User: Which surface does my minibinder cover on its target, a lipocalin-like domain-containing protein from Adhaeribacter?

Target: MNPRNQCWNLQHYTGFCLTALLLCLILTSARFDKTNFAGDWALSKEKSKLTAGQMRIIFSQLKVTQNGNDFTISRTGQTPDGQEFTMDEKITLDGKESENKFFDGMVKKKSTAKWSADEKALTITSALTFNRDGNEVTMNATEIWDTAKNPGELSINYTTTTPNGEIKDTYVYTKK

Starting binder: MTLEELLKVLEDILDKYYGFIIFVIILYFIKKARKNGADDEESIKILKRFMRAFFGNEEEVEKIFEELEKKQ

Computed backbone of the complex, before any changes:
Amino acid sequence: MNPRNQCWNLQHYTGFCLTALLLCLILTSARFDKTNFAGDWALSKEKSKLTAGQMRIIFSQLKVTQNGNDFTISRTGQTPDGQEFTMDEKITLDGKESENKFFDGMVKKKSTAKWSADEKALTITSALTFNRDGNEVTMNATEIWDTAKNPGELSINYTTTTPNGEIKDTYVYTKK
Amino acid sequence: MTLEELLKVLEDILDKYYGFIIFVIILYFIKKARKNGADDEESIKILKRFMRAFFGNEEEVEKIFEELEKKQ
């Protein structure tokens, strides 16, 4: 019996076990690479790309919490006379639909969130409804959230679907 | 022009500009003001002020109100 063959077989067996352990560690680490959007964010108008001639709500501040699949967004805008208003929403990141109401229930928003395949970007698809004289008016919106440029810079690609086409805006926020 | 007539015309105009959320915000703040005693004249002032700010162009807003006055 050749002792070198036994040492060679043991080295291969040891190398296979170490490779399997490393693969398990890599797979486990990948599950913890989801982007964390939590923080206080301020709008950077100079970095944002907004469609000209379009009326919109400008949210100058975002406050985001993210605990596992529990995702909350508080968006702060201002009226012309300086009154602040917020639109607060809670969304689950597990693909289930979430419902939020705004302005004493005048607006209902149904949202579903989905991670990109690499778990770096978050897509929020929403339908907003307002009841007008017994008829519902619906606006569809898609938000793609990422911090791909750096962790302190949040990019939100906002698409609104209208009867006359899509309106696309890029909002850039910096961490406060 | 009455507040109801103005709101109806503005709703139609804001549908053209895809701004029903803007209309809801204006309506919400007008309703709050009326609960606190605002009359129609004060409500119209609130509406005009909010329209100027949301459009971001005072000249465009004034053109819209000029068109509304012509329709009577």

Reply: It covers a largely hydrophobic stretch of strands and loops. The binder's second helix lies against target Ile57, Phe103, Val107, Phe130 and Met139. Its first helix reaches target Arg132, and its third meets target Thr79 and Pro80. All structures here are computer models, and the effects on binding are predicted from them rather than measured.

User: What does Phe20Glu do as a first step?

Reply: The ranking stays about level. In the second helix, binder Phe20 lies across target Leu128 to Phe130 and Val137 to Met139. Glutamate keeps only Phe130 of that patch but forms a salt bridge with target Arg132, which may offset the lost packing. Phe20 stays.

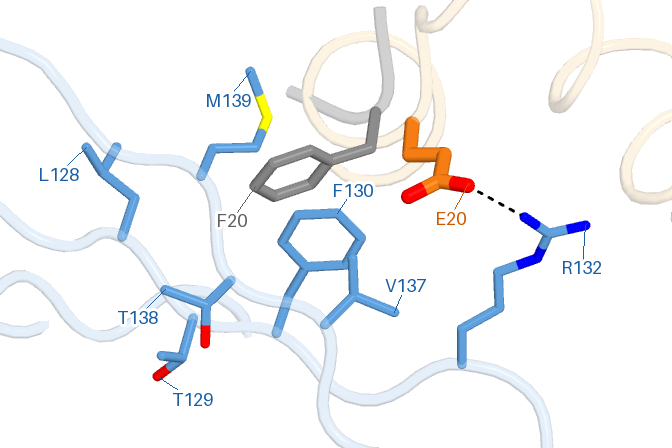
Phe20Glu beside target Phe130, Arg132 and Met139, with the old side chain gray, the new one orange and target residues blue. Here and below, any dashes link polar atoms that lie close in one sampled model; the text counts only contacts that most of the models share.

User: And Lys8Asn, in the first helix?

Reply: Predicted binding is essentially unchanged. The lysine only grazes target Asp133, while asparagine hydrogen-bonds to target Arg132. This looks like an even trade of polar contacts, and the mutation is not kept.

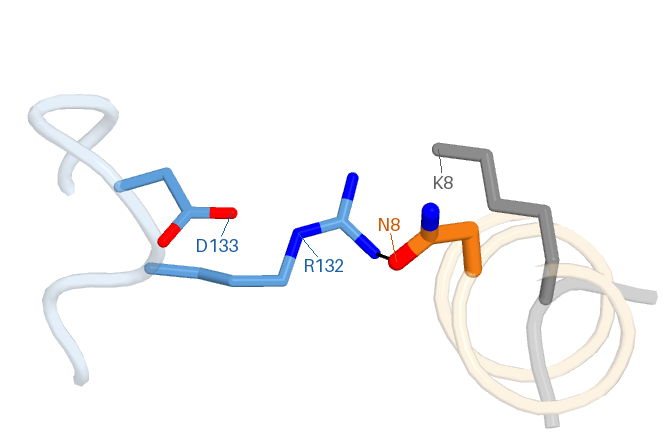
Lys8Asn with target Arg132 and Asp133.

User: How does Leu14Ile+Ile25Arg fare?

Reply: It ranks worse. Beforehand, binder Leu14 has no consistent target contact, while Ile25 sits against target Ile57, Phe85 and Phe103. The mutant cannot be placed reliably, so its contacts are unknown. Putting a charge among hydrophobic side chains is a plausible cost, but the two mutations are not separated.

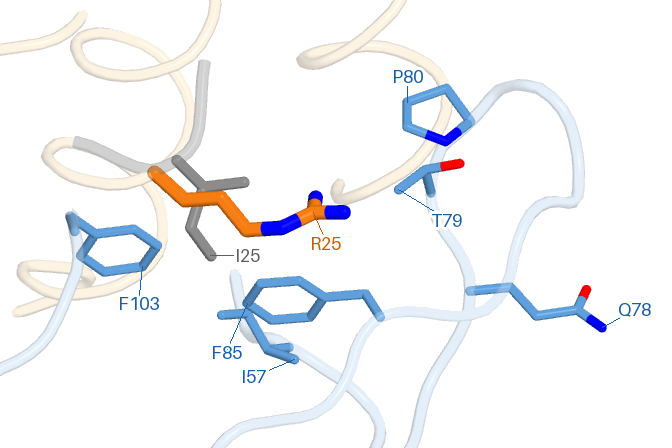
Ile25Arg near target Ile57, Phe85 and Phe103.

User: What about Ala53His, in the third helix?

Reply: This is predicted to boost binding, and it becomes the working design. Alanine touches only target Pro80. Histidine extends along target Gln78, Thr79 and Pro80 and hydrogen-bonds to the Gln78 backbone, while binder Phe54 gains contact with target Ile57. A polar ring probably suits this spot because it can both cover the surface and pair with the main chain.

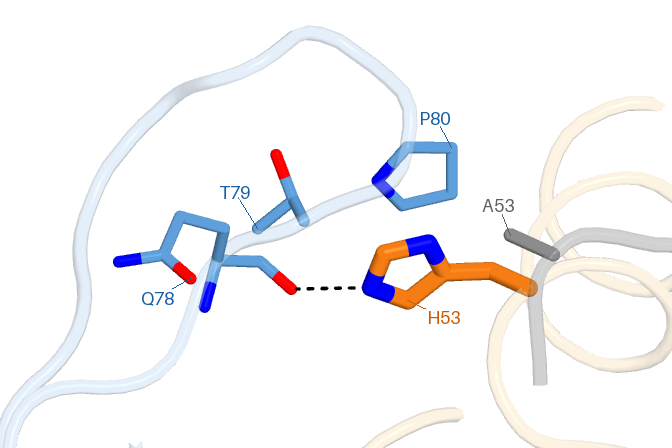
Ala53His alongside target Gln78, Thr79 and Pro80.

User: What happens with Ile21Thr+Phe54Gln?

Reply: The pair ranks worse than the working design. Binder Ile21 rests on target Val107 and Leu128, whereas threonine merely brushes Ile57 and Met139. Binder Phe54 contacts target Ile57 and Phe85 and shares a backbone hydrogen bond with Arg56; glutamine exchanges these for target Met55. Both mutations remove hydrophobic bulk, so either could be responsible.

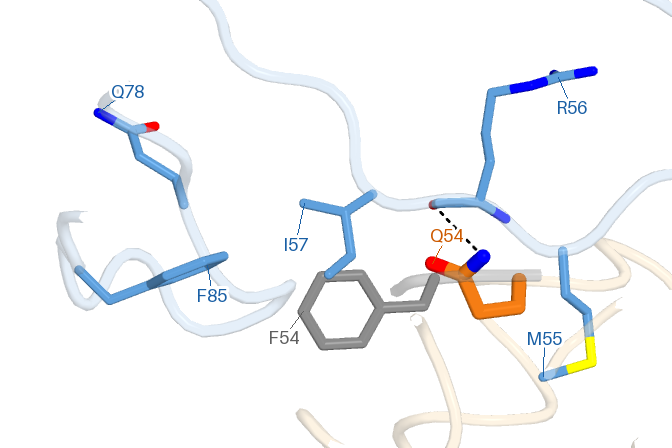
Phe54Gln among target Met55, Arg56, Ile57 and Phe85.

User: And Arg49Asp+Gly56Glu?

Reply: That ranks better, and both are carried forward. In the third helix, binder position 49 loses its salt bridge to target Asp81 but still touches Pro80. In the following loop, Gly56 gives up a backbone hydrogen bond to target Gln54, and the new glutamate pairs with target Arg56. That charge pair may help, though this step cannot assign the credit.

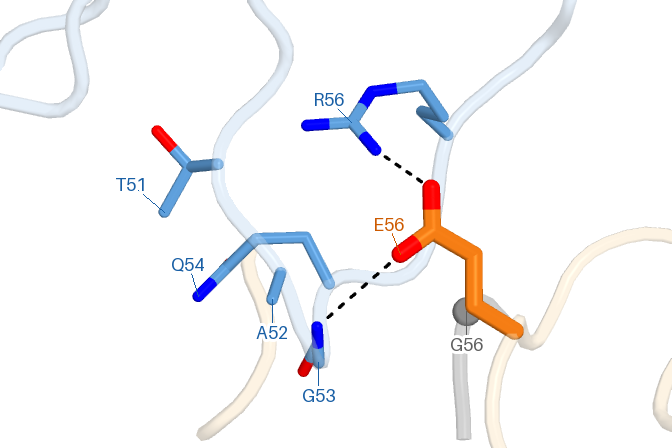
Gly56Glu with target Gln54 and Arg56.

User: What does His53Glu+Gly at position 56, that is His53Glu+Glu56Gly, do?

Reply: It is predicted to diminish binding. Binder Glu53 retains target Pro80 but lacks the histidine's contacts with Gln78 and Thr79, including the hydrogen bond. Restoring glycine also removes the salt bridge to target Arg56. Both losses may matter, and the working design keeps His53 and Glu56.

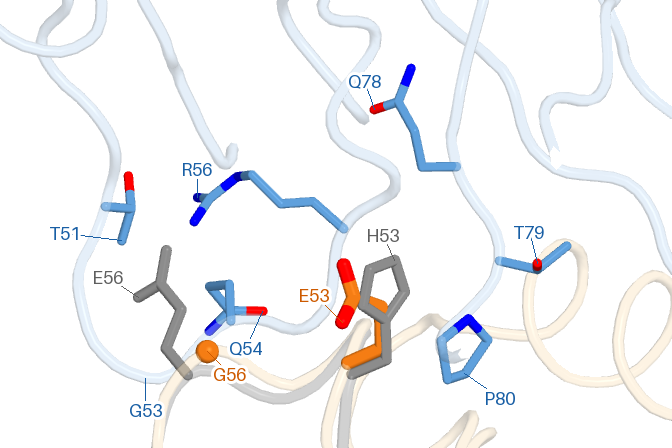
His53Glu+Glu56Gly with target Arg56, Gln78, Thr79 and Pro80.

User: How about Ile25Ala, in the second helix?

Reply: It ranks better and joins the working design. Alanine keeps target Phe103 while giving up Ile57 and Phe85, so local packing does not explain the gain. Other contacts shift, however: binder Asp12 gains a salt bridge with target Arg132, and binder Lys16 and Tyr17 reach target Asn164, although some packing elsewhere is lost. The smaller side chain may let the binder settle differently.

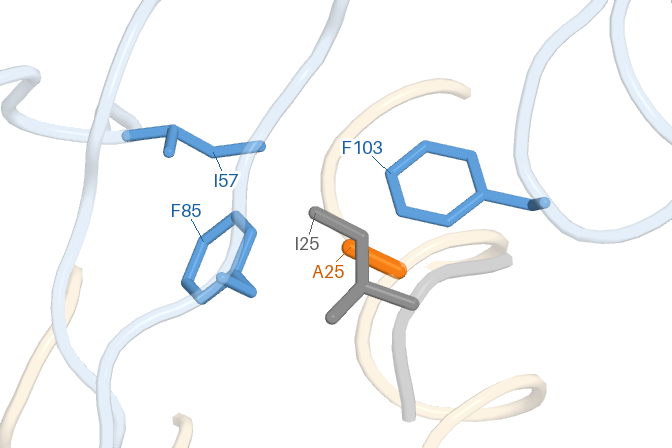
Ile25Ala facing target Ile57, Phe85 and Phe103.

User: What comes of Asp15Gly?

Reply: There is little change in rank, and Asp15 stays. Glycine loses this first-helix salt bridge to target Arg132 and only skims target Pro163. The bridge seems dispensable, perhaps because other acidic binder residues also reach that arginine.

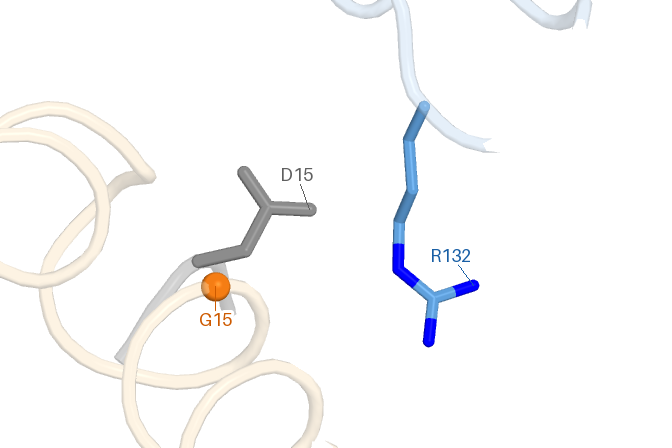
Asp15Gly next to target Arg132.

User: And Tyr17Asp+Gln72Leu?

Reply: Together they are predicted to boost binding, so both enter the working design. In the first helix, Tyr17 leans on target Asn164, whereas aspartate hydrogen-bonds to it, as suits a carboxylate beside an amide. Binder Leu27 also regains target Met106. Position 72, the binder's terminus, has no lasting target contact either way. Asp17 is therefore the likelier contributor, though it is not tested alone.

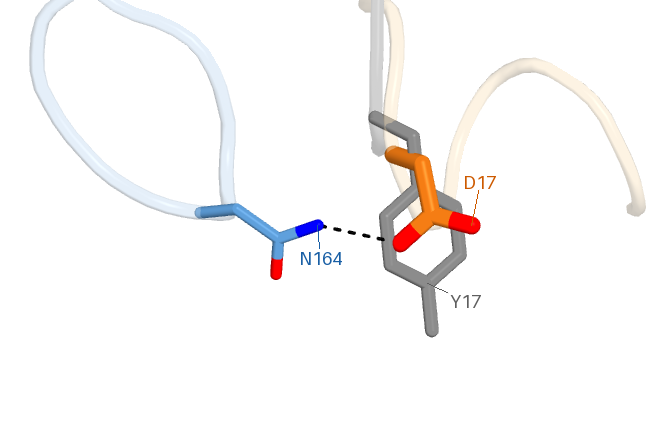
Tyr17Asp beside target Asn164.

User: What is the effect of Phe20Ile?

Reply: The design ranks worse. Isoleucine still meets target Phe130, Val137 and Met139, but no longer reaches Val107, Leu128, Thr129 or Thr138. It apparently covers these strands less well than the broad ring, and unlike the earlier glutamate it offers no salt bridge in return.

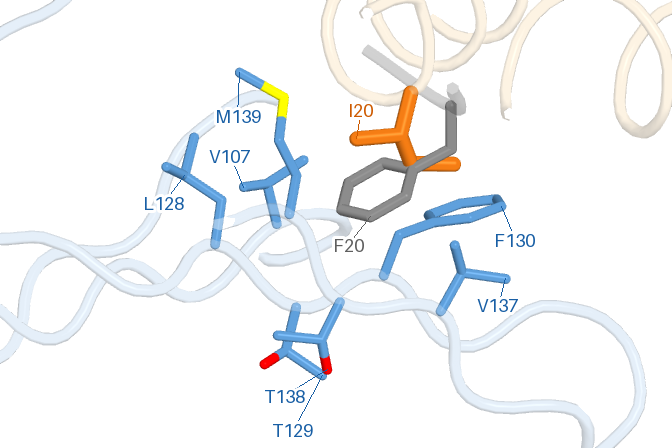
Phe20Ile against target Val107, Leu128, Phe130, Val137 and Met139.

User: How does Gly19Met do?

Reply: It ranks far worse. Binder Gly19, in the loop before the second helix, lightly touches target Met139 and Pro163. Methionine contacts target Met55 instead, and binder Asp15 loses its bridge to target Arg132. Losing that bridge cost little earlier, so the contacts leave the large drop unexplained. The turn may have trouble accommodating a long side chain.

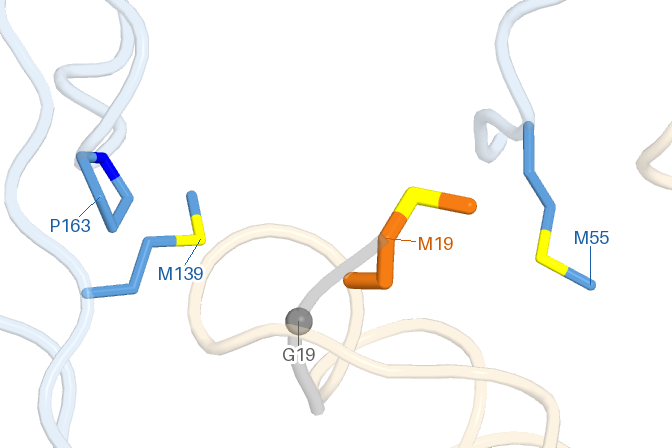
Gly19Met with target Met55, Met139 and Pro163.

User: What about Gly19Pro+Phe55Met?

Reply: This step comes out about even and is not adopted. Proline contacts target Met139 and Ile167, and the first helix gains backbone hydrogen bonds, but binder Phe20 and Ile21 both lose target Val107. At binder loop position 55, methionine covers target Gly53, Gln54 and Met55 as phenylalanine does. Position 19 thus need not be glycine in this pairing, perhaps because compact proline fits the turn.

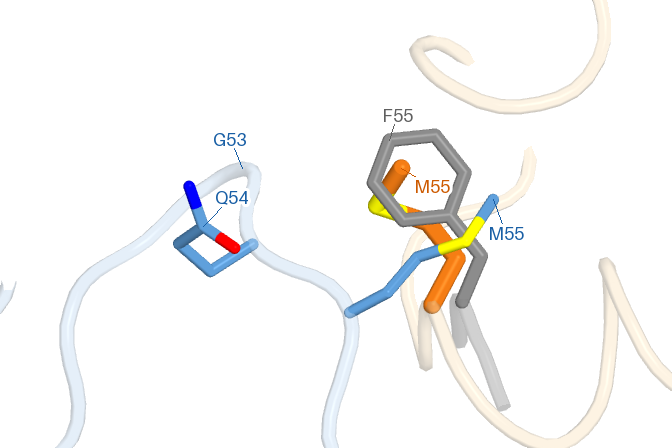
Binder Phe55Met beside target Gly53, Gln54 and Met55.

User: And Phe55Met alone?

Reply: Predicted binding again holds steady, and Phe55 remains. The new methionine keeps target Met55 but loses Gly53 and Gln54, suggesting that the hydrophobic contact is the useful part. Comparison with the previous step also implies that adding Gly19Pro has little net effect.

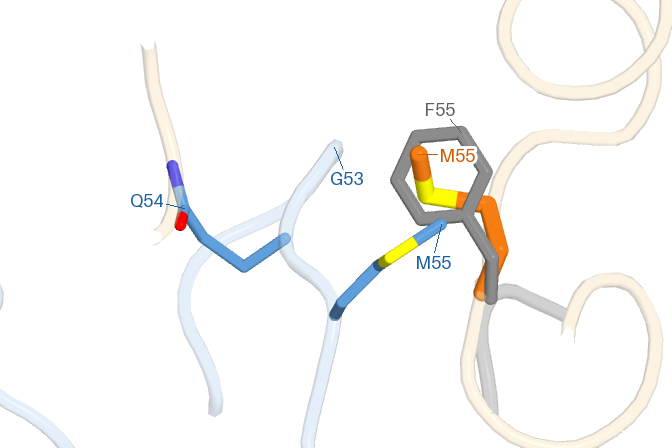
Binder Phe55Met on its own, with target Gly53, Gln54 and Met55.

User: Where does Phe20Ile+Ile21Glu land?

Reply: It is predicted to diminish binding sharply. Binder Ile21 now sits against target Val107, Leu128 and Met139. Glutamate keeps only Leu128 of these and hydrogen-bonds to target Tyr158, while binder position 20 loses target Val107 and Thr138. The drop exceeds that of Phe20Ile alone, suggesting that the hydrogen bond cannot repay the cost of moving a carboxylate from water into hydrophobic surroundings.

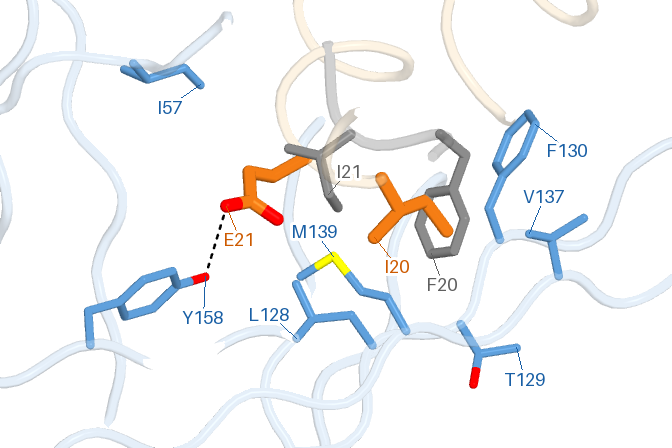
Phe20Ile+Ile21Glu among target Leu128, Phe130, Met139 and Tyr158.

User: What does Gly19Pro+Ile21Glu give?

Reply: This also ranks far worse. Proline makes only glancing contact with target Met55, Met139 and Thr162. Glutamate keeps target Met139 but loses Val107 and Leu128, and binder Phe20 loses Val107 too. Since proline is tolerated alongside Phe55Met, Ile21Glu is the likelier cause.

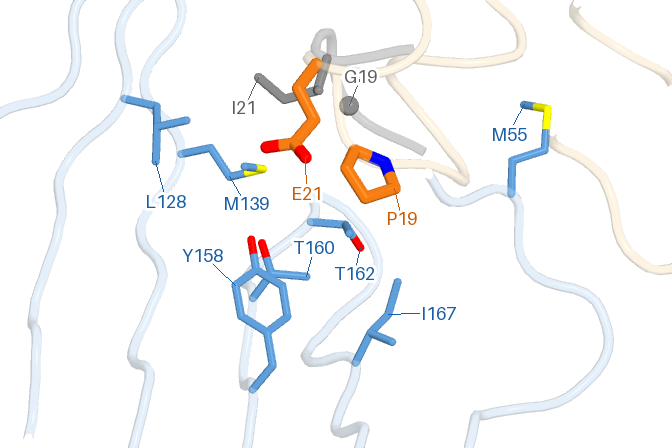
Gly19Pro+Ile21Glu near target Met55, Leu128, Met139 and Thr162.

User: And Phe20Met+Ile22Asp?

Reply: The combination ranks worse. Methionine retains only target Phe130 from the ring's wide footprint. Binder Ile22 lies against target Met55 and Arg56; aspartate keeps both and adds target Ile57, hydrogen-bonding to its backbone. Binder Val24 and Leu27 lose target Phe103 and Met106, respectively. Reduced packing along the second helix may outweigh the new bond, but neither mutation is isolated.

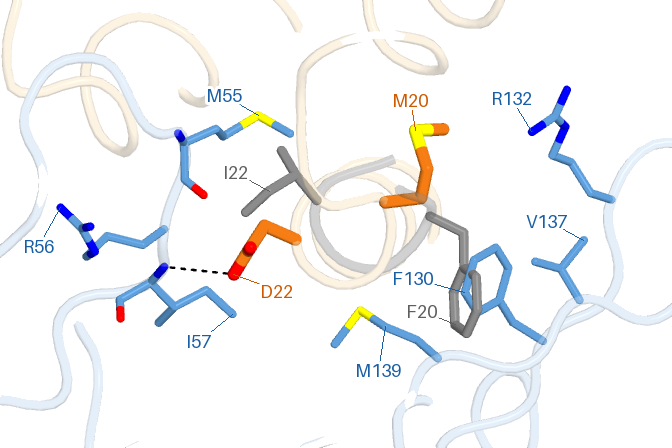
Phe20Met+Ile22Asp with target Met55, Arg56, Ile57 and Phe130.

User: Which design is best overall?

Reply: It is the working design carrying Tyr17Asp+Ile25Ala+Arg49Asp+Ala53His+Gly56Glu+Gln72Leu. It ranks far better than the start, and its interface is predicted with confidence.

Final binder: MTLEELLKVLEDILDKDYGFIIFVAILYFIKKARKNGADDEESIKILKDFMRHFFENEEEVEKIFEELEKKL

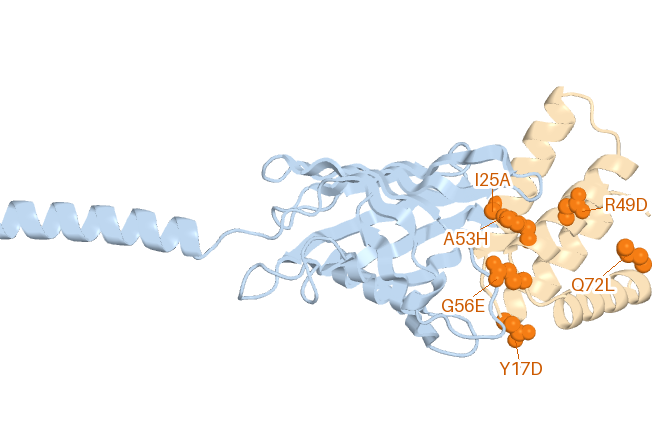
The final complex, with the target pale blue, the binder pale orange and side chains that differ from the start as orange spheres.

User: So what does this target want from a binder?

Reply: The predictions favor a hydrophobic second helix, with an aromatic ring at binder position 20 spanning the strands around target Phe130 and Met139, and a nonpolar side chain at 21 against target Val107 and Leu128. At 25, facing target Phe103, small alanine is preferred to isoleucine. Binder Val24, Tyr28 and Phe29 extend this face but are untested. Further along, binder Phe54 meets target Ile57, and binder position 55 accepts phenylalanine or methionine.

Around that core, the predictions favor polar partners, most clearly binder His53 at the backbone of target Gln78. Binder Asp17 near target Asn164 and the acidic residues at binder positions 49 and 56 are supported only by paired mutations, and the Glu56 salt bridge is absent from the final model.

They argue against glutamate at binder position 21, methionine at 19 and smaller hydrophobic substitutes for Phe20. Arginine at 25 and glutamine at 54 are also suspect, though each appears only alongside another mutation.